# A nanobody against a mycobacterial CASTOR ACT domain protein

The target was the CASTOR ACT domain-containing protein from *Mycolicibacterium smegmatis*.

Target sequence: MACVQRHLVLLSGVFRIDHVSDETAVGGDDWVAQVRAPEGLTVIRKADSDERWVGLYGDDAHDLDVTGMLAALLGPLADADISVFVDSTFHSDLVLVPEAQKATAVSVLEAAGHTVREADQSGDRANARIDGI

Starting nanobody, numbered sequentially along the chain: QVQLQESGGGLVQAGGSLRLSCAASAADFEDLIVGWYRQAPGKERAAAAAAFKSGRTYAADSVKGRFTISRDNAKNTVYLQMNSLKPEDTAVYYCAALDPRGGGKSYWGQGTQVTVSS

All structures and effects on binding described here came from computational prediction, and none was measured in a laboratory.

## Phe52 to Pro, Lys53 to Phe and Gly103 to Lys

On this prediction, changing the nanobody's Phe52 to Pro, Lys53 to Phe and Gly103 to Lys would make binding far weaker. In the parent, Phe52 of CDR2 lay against target Pro76, Asp79, Ala111 and Ala112. Neighbouring Lys53 had no steady partner, and Gly103 of CDR3 only grazed target Thr104. The variant could not be placed reliably on the target. Loss of the ring at position 52 was a plausible cause, although the three changes were not separated.

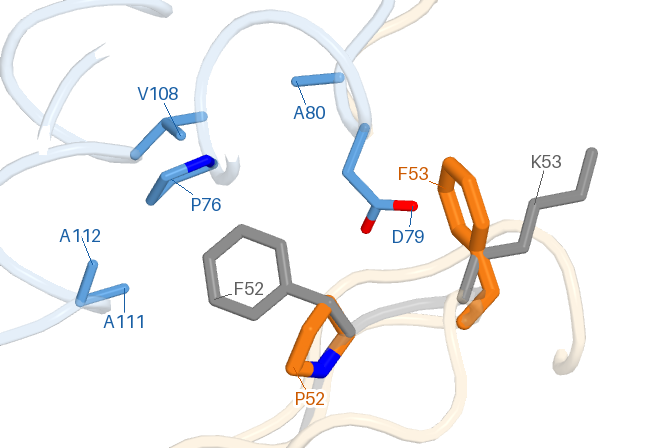
Phe52 to Pro and Lys53 to Phe, laid onto the parent's pose, with old side chains gray, new ones orange and target residues, including Pro76, Asp79 and Ala112, blue. Each close-up shows one of several predicted models, with close polar atoms joined by dashes; the text goes by what most predictions agree on, which may be fewer bonds.

## Gly103 to Ser

The predicted effect of Gly103 to Ser on binding was neutral. Like glycine, serine at this CDR3 position merely brushed target Thr104, and its hydroxyl found no partner. The starting design remained the parent.

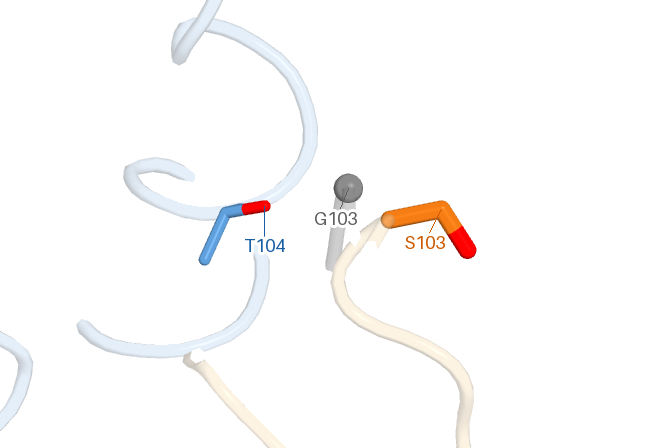
Gly103 to Ser beside target Thr104.

## Lys53 to His

Lys53 to His was likely, relative to the parent, neutral for binding. Where lysine had made no lasting contact, histidine formed a hydrogen bond to the backbone of target Asp79, and binder Ser54 settled against the same residue. These added CDR2 contacts brought no evident advantage, and the change was not kept.

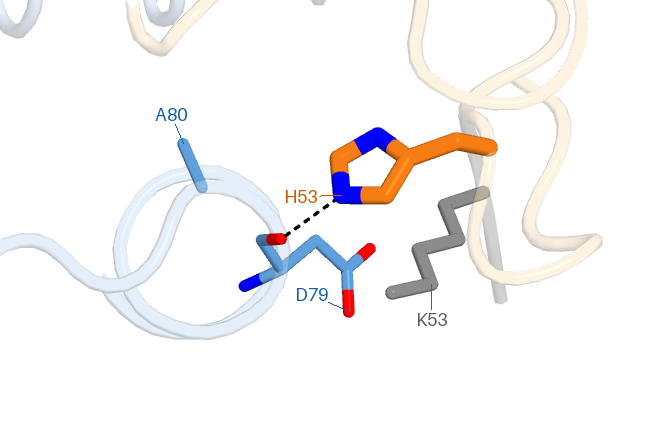
Lys53 to His near target Asp79 and Ala80.

## Ile33 to Val, Leu98 to Phe and Gly104 to Glu

The variant with Ile33 to Val, Leu98 to Phe and Gly104 to Glu was predicted to be a far weaker binder than the parent. Ile33 of CDR1 and Leu98 of CDR3 had both rested on target Val108, with the leucine also reaching target Ser107. The backbone of binder Gly104 had been hydrogen-bonded to target Thr104. No dependable complex emerged, perhaps because the changes disturbed a close fit along this target helix.

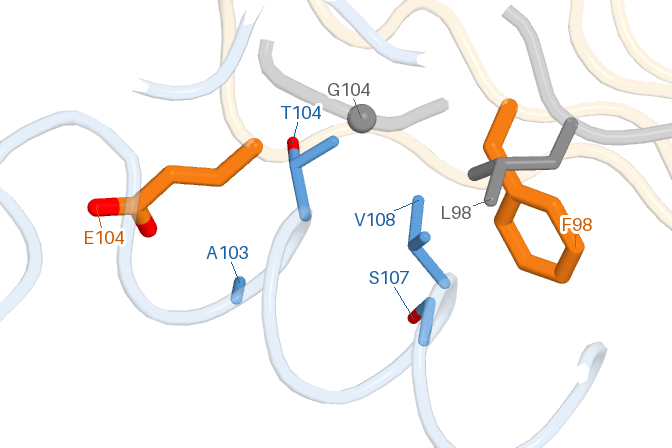
Leu98 to Phe and Gly104 to Glu with target Ala103, Thr104, Ser107 and Val108.

## Gly103 to Asp

With Gly103 changed to Asp, the computed affinity rose above the parent's. The aspartate only skimmed target Ala103 and Thr104, but adjacent binder Gly102 gained a backbone hydrogen bond to that threonine. The benefit may therefore have been indirect, through a CDR3 conformation that aspartate favored and serine had not. This variant became the parent.

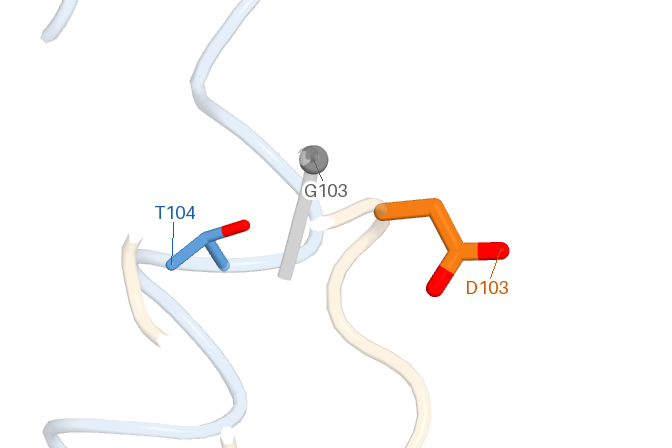
Gly103 to Asp beside target Thr104.

## Ala50 to Met, Ser54 to Thr and Pro100 to Val

As modelled, Ala50 to Met, Ser54 to Thr and Pro100 to Val together would weaken binding. In CDR2, methionine made fuller contact with target Ala111, and threonine preserved serine's hydrogen bond to target Asp79. In CDR3, valine kept proline's contact with target Ala80 and added target Thr104. Binder Lys53 also gained a salt bridge to target Asp81.

However, binder Gly104 lost its backbone hydrogen bonds to target Thr104 and Ser107, which may have outweighed the gains. The parent was retained.

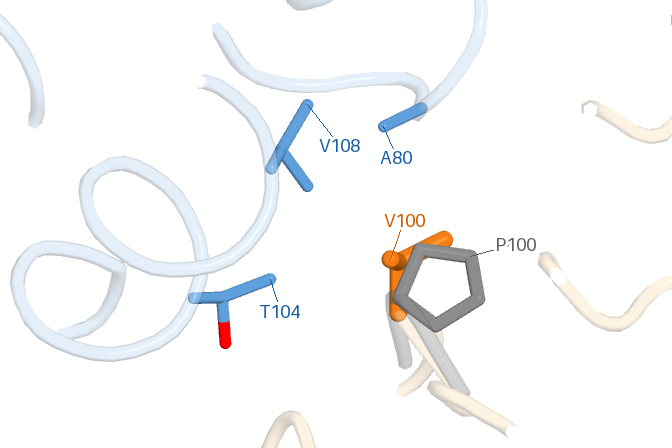
Pro100 to Val among target Ala80, Thr104 and Val108.

## Tyr58 to Phe, Pro100 to His and Gly104 to Gln

The computed effect of Tyr58 to Phe, Pro100 to His and Gly104 to Gln was severely detrimental. Tyr58 of CDR2 had leaned on target Cys3 and Ala112. In CDR3, Pro100 had met target Ala80, and Gly104 had made backbone hydrogen bonds to target Thor104 and Ser107. The variant had no convincing bound arrangement. Proline restricts a backbone and glycine permits unusual turns, so replacing both may have reshaped the loop, though the missing tyrosine hydroxyl could also have mattered.

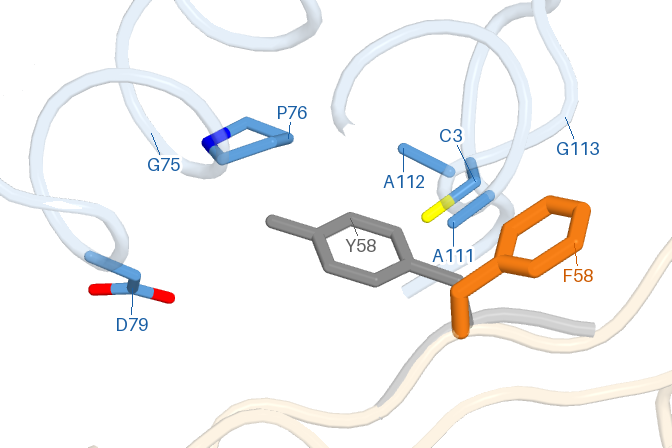
Tyr58 to Phe with target residues including Cys3, Ala112 and Gly113.

## Phe52 to Leu

Relative to the parent, Phe52 to Leu was predicted to be highly detrimental to binding. The CDR2 ring had covered target Pro76 and Asp79, and without it the nanobody could not be positioned with confidence. This isolated change suggested that hydrophobicity alone was insufficient, and that the site needed the broad, flat face of the ring.

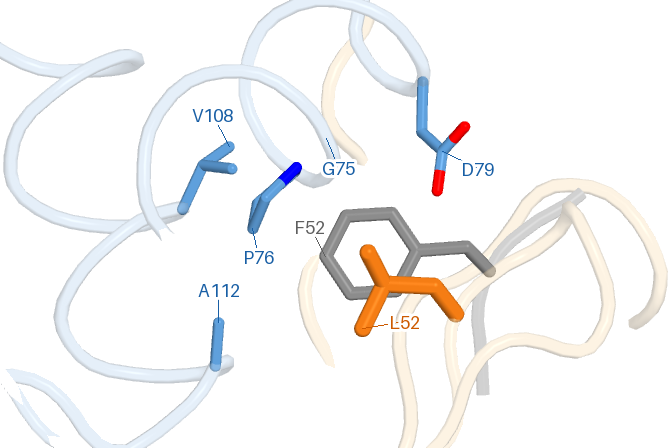
Phe52 to Leu amid target Gly75, Pro76, Asp79, Val108 and Ala112.

## Ser54 to Glu, Ala59 to Leu and Gly102 to Arg

Carrying Ser54 to Glu, Ala59 to Leu and Gly102 to Arg, the nanobody was expected to be a much weaker binder than its parent. Serine's hydrogen bond to target Asp79 gave way to a close approach of negative charges, a probable source of repulsion. Position 59 of CDR2 stayed free of steady contact. In CDR3, Arg102 lacked glycine's backbone hydrogen bond to target Thr104, and Gly104 lost its own to target Ser107, so either loop could have contributed.

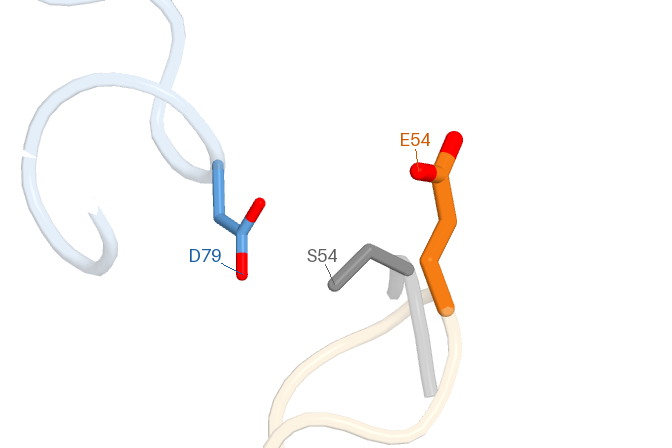
Ser54 to Glu next to target Asp79.

## Ser54 to Lys, Arg56 to Tyr and Ser106 to Lys

With Ser54 to Lys, Arg56 to Tyr and Ser106 to Lys, the predicted affinity rose far above the parent's. In CDR2, Lys54 stayed against target Asp79, made a backbone hydrogen bond with it and formed a salt bridge to target Asp81. Binder Tyr56 gave up arginine's salt bridge to target Asp79 for a backbone hydrogen bond, and lay across target Gly75, Pro76 and Asp79. In CDR3, where Ser106 had been unengaged, lysine touched target Ser107 and formed a salt bridge with target Glu110.

Unchanged binder residues also gained: Phe52 reached target Ala111, while Lys53 made a backbone hydrogen bond to target Asp79 and a salt bridge to target Asp81. Better charge complementarity and aromatic packing were reasonable explanations, but no single change could take the credit. All three joined Asp103 in the new parent.

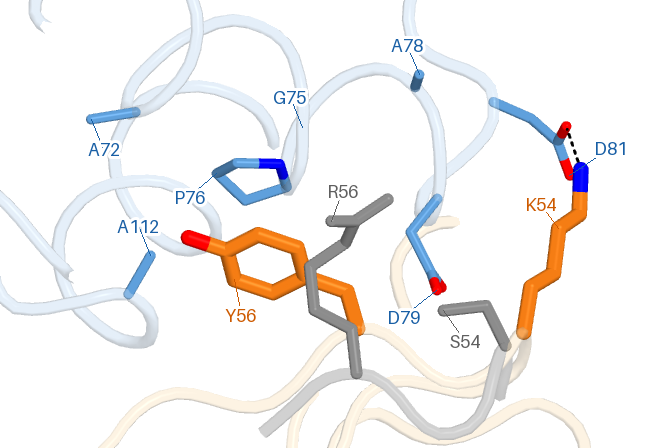
Arg56 to Tyr and Ser54 to Lys with target residues including Gly75, Pro76, Asp79 and Asp81.

## Lys53 to Asn, Leu98 to Asn and Gly104 to His

The modelled effect of Lys53 to Asn, Leu98 to Asn and Gly104 to His on binding was strongly detrimental. Binder Asn53 kept the backbone hydrogen bond to target Asp79 but could not form the salt bridge to target Asp81. Binder Asn98 hydrogen-bonded to target Ser107 and no longer covered target Val108. Binder His104 pressed on target Ala103 and Thr104, without glycine's backbone bond to target Ser107. Nearby contacts shifted too, and the new ones apparently failed to repay the losses.

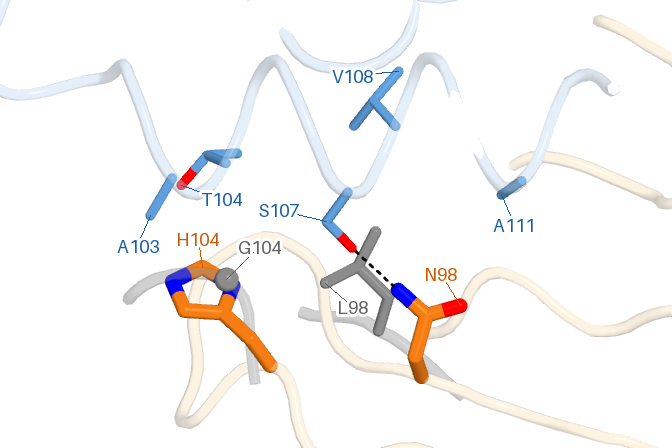
Gly104 to His and Leu98 to Asn along target Ala103, Thr104, Ser107 and Val108.

## Leu98 to Tyr

Leu98 to Tyr was, by prediction, detrimental to binding relative to the parent. Tyrosine added a hydrogen bond to target Ser107 but lost leucine's contact with target Val108. Although binder Ile33 gained target Ala111, binder Pro100 exchanged target Ala80 for Val108, binder Phe52 left that valine, and binder Lys53 lost its salt bridge. The larger side chain seemed to disturb the seating of both CDR2 and CDR3.

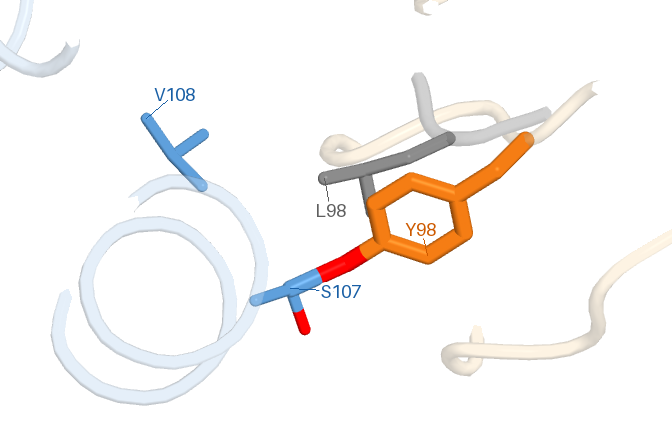
Leu98 to Tyr beside target Ser107 and Val108.

## Phe52 to Leu, Tyr56 to Ser and Leu98 to Phe

According to the prediction, Phe52 to Leu, Tyr56 to Ser and Leu98 to Phe would make binding much weaker. The changes removed the CDR2 rings from target Pro76 and Asp79 and enlarged the CDR3 residue facing target Ser107 and Val108. No trustworthy binding mode remained. Leu52 alone had done as much in an earlier parent, so the part played by the other changes was uncertain.

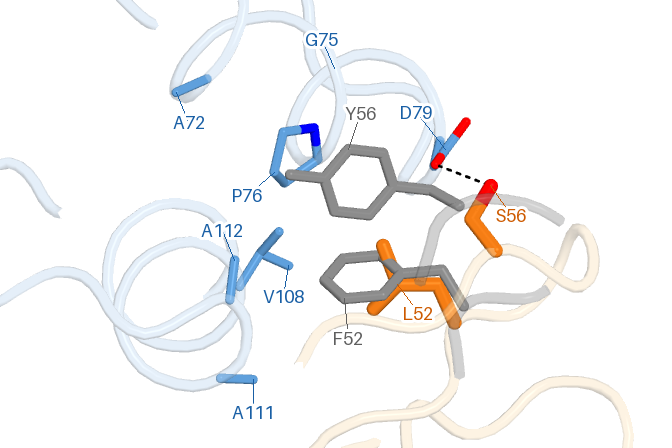
Phe52 to Leu and Tyr56 to Ser with target residues including Gly75, Pro76, Asp79 and Val108.

## Tyr58 to Ala, Ala59 to Leu and Pro100 to Gln

The variant bearing Tyr58 to Ala, Ala59 to Leu and Pro100 to Gln was computed to be a weaker binder than the parent. In CDR2, Ala58 retained target Ala112 but lost target Cys3 and Gly113, while position 59 still scarcely reached that cysteine. In CDR3, Gln100 preserved proline's contacts, yet Leu98 left target Val108, and Gly104 and Lys106 disengaged from target Ser107. Reduced packing and a loosened CDR3 may both have contributed.

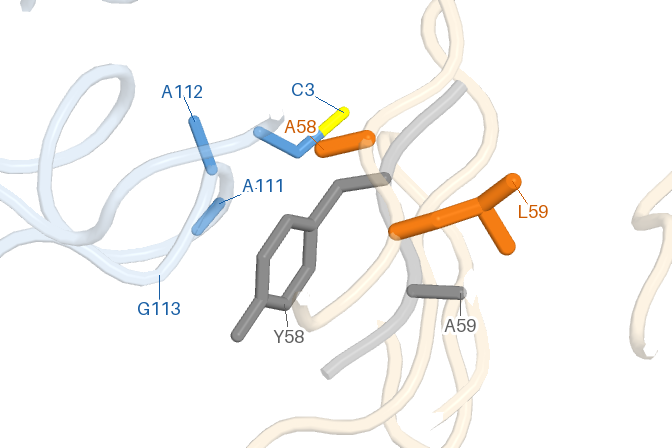
Tyr58 to Ala and Ala59 to Leu near target Cys3, Ala111, Ala112 and Gly113.

## Thr57 to Asn

With Thr57 changed to Asn, the expected affinity was neither appreciably raised nor lowered. This CDR2 threonine had only glancing contact with target Cys3, and asparagine had no steady contact, suggesting a peripheral position. The parent was kept.

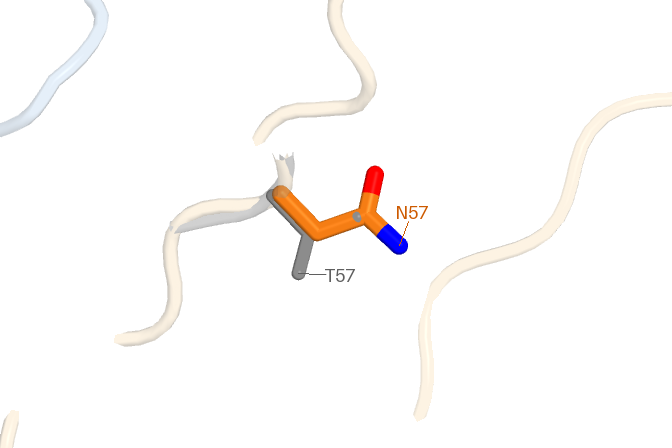
Thr57 to Asn, with no target residue close enough to be drawn.

## The resulting design

The best design combined Ser54 to Lys, Arg56 to Tyr, Gly103 to Asp and Ser106 to Lys. It was predicted to bind far better than the starting nanobody, with a confidently modelled interface.

Final sequence: QVQLQESGGGLVQAGGSLRLSCAASAADFEDLIVGWYRQAPGKERAAAAAAFKKGYTYAADSVKGRFTISRDNAKNTVYLQMNSLKPEDTAVYYCAALDPRGDGKKYWGQGTQVTVSS

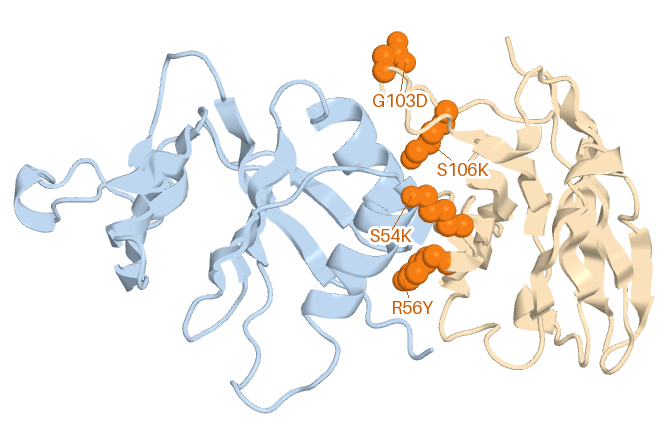
The whole final complex, with the target pale blue, the binder pale orange and side chains that differ from the start as orange spheres.

## What the target wanted from a binder

The predictions favored an aromatic, positively charged CDR2. Binder Phe52, spanning the target helices that carry Pro76 and Val108, had the clearest support. Beside it, binder Tyr56 covered target Gly75 and Pro76, and binder Tyr58 covered target Cys3 and Ala112. Lysines at binder positions 53 and 54 paired with target Asp81, and binder residues 53 to 56 made backbone hydrogen bonds with target Asp79.

Along the other helix, the predictions favored aliphatic Ile33 and Leu98 against target Val108, and Lys106 opposite target Glu110. The preferred CDR3 also had Asp103, with Pro100 and Gly104 making backbone hydrogen bonds to target Thr104 and Ser107. Of these binder positions, only 52, 53, 98 and 103 were varied alone, so the other preferences were less certain.

The predictions argued against removing the ring at binder position 52, placing an acid at 54, putting a bulky or polar residue at 98, or replacing Pro100 or Gly104. New contacts were generally a poor trade when they displaced the packing and backbone hydrogen bonds of CDR3.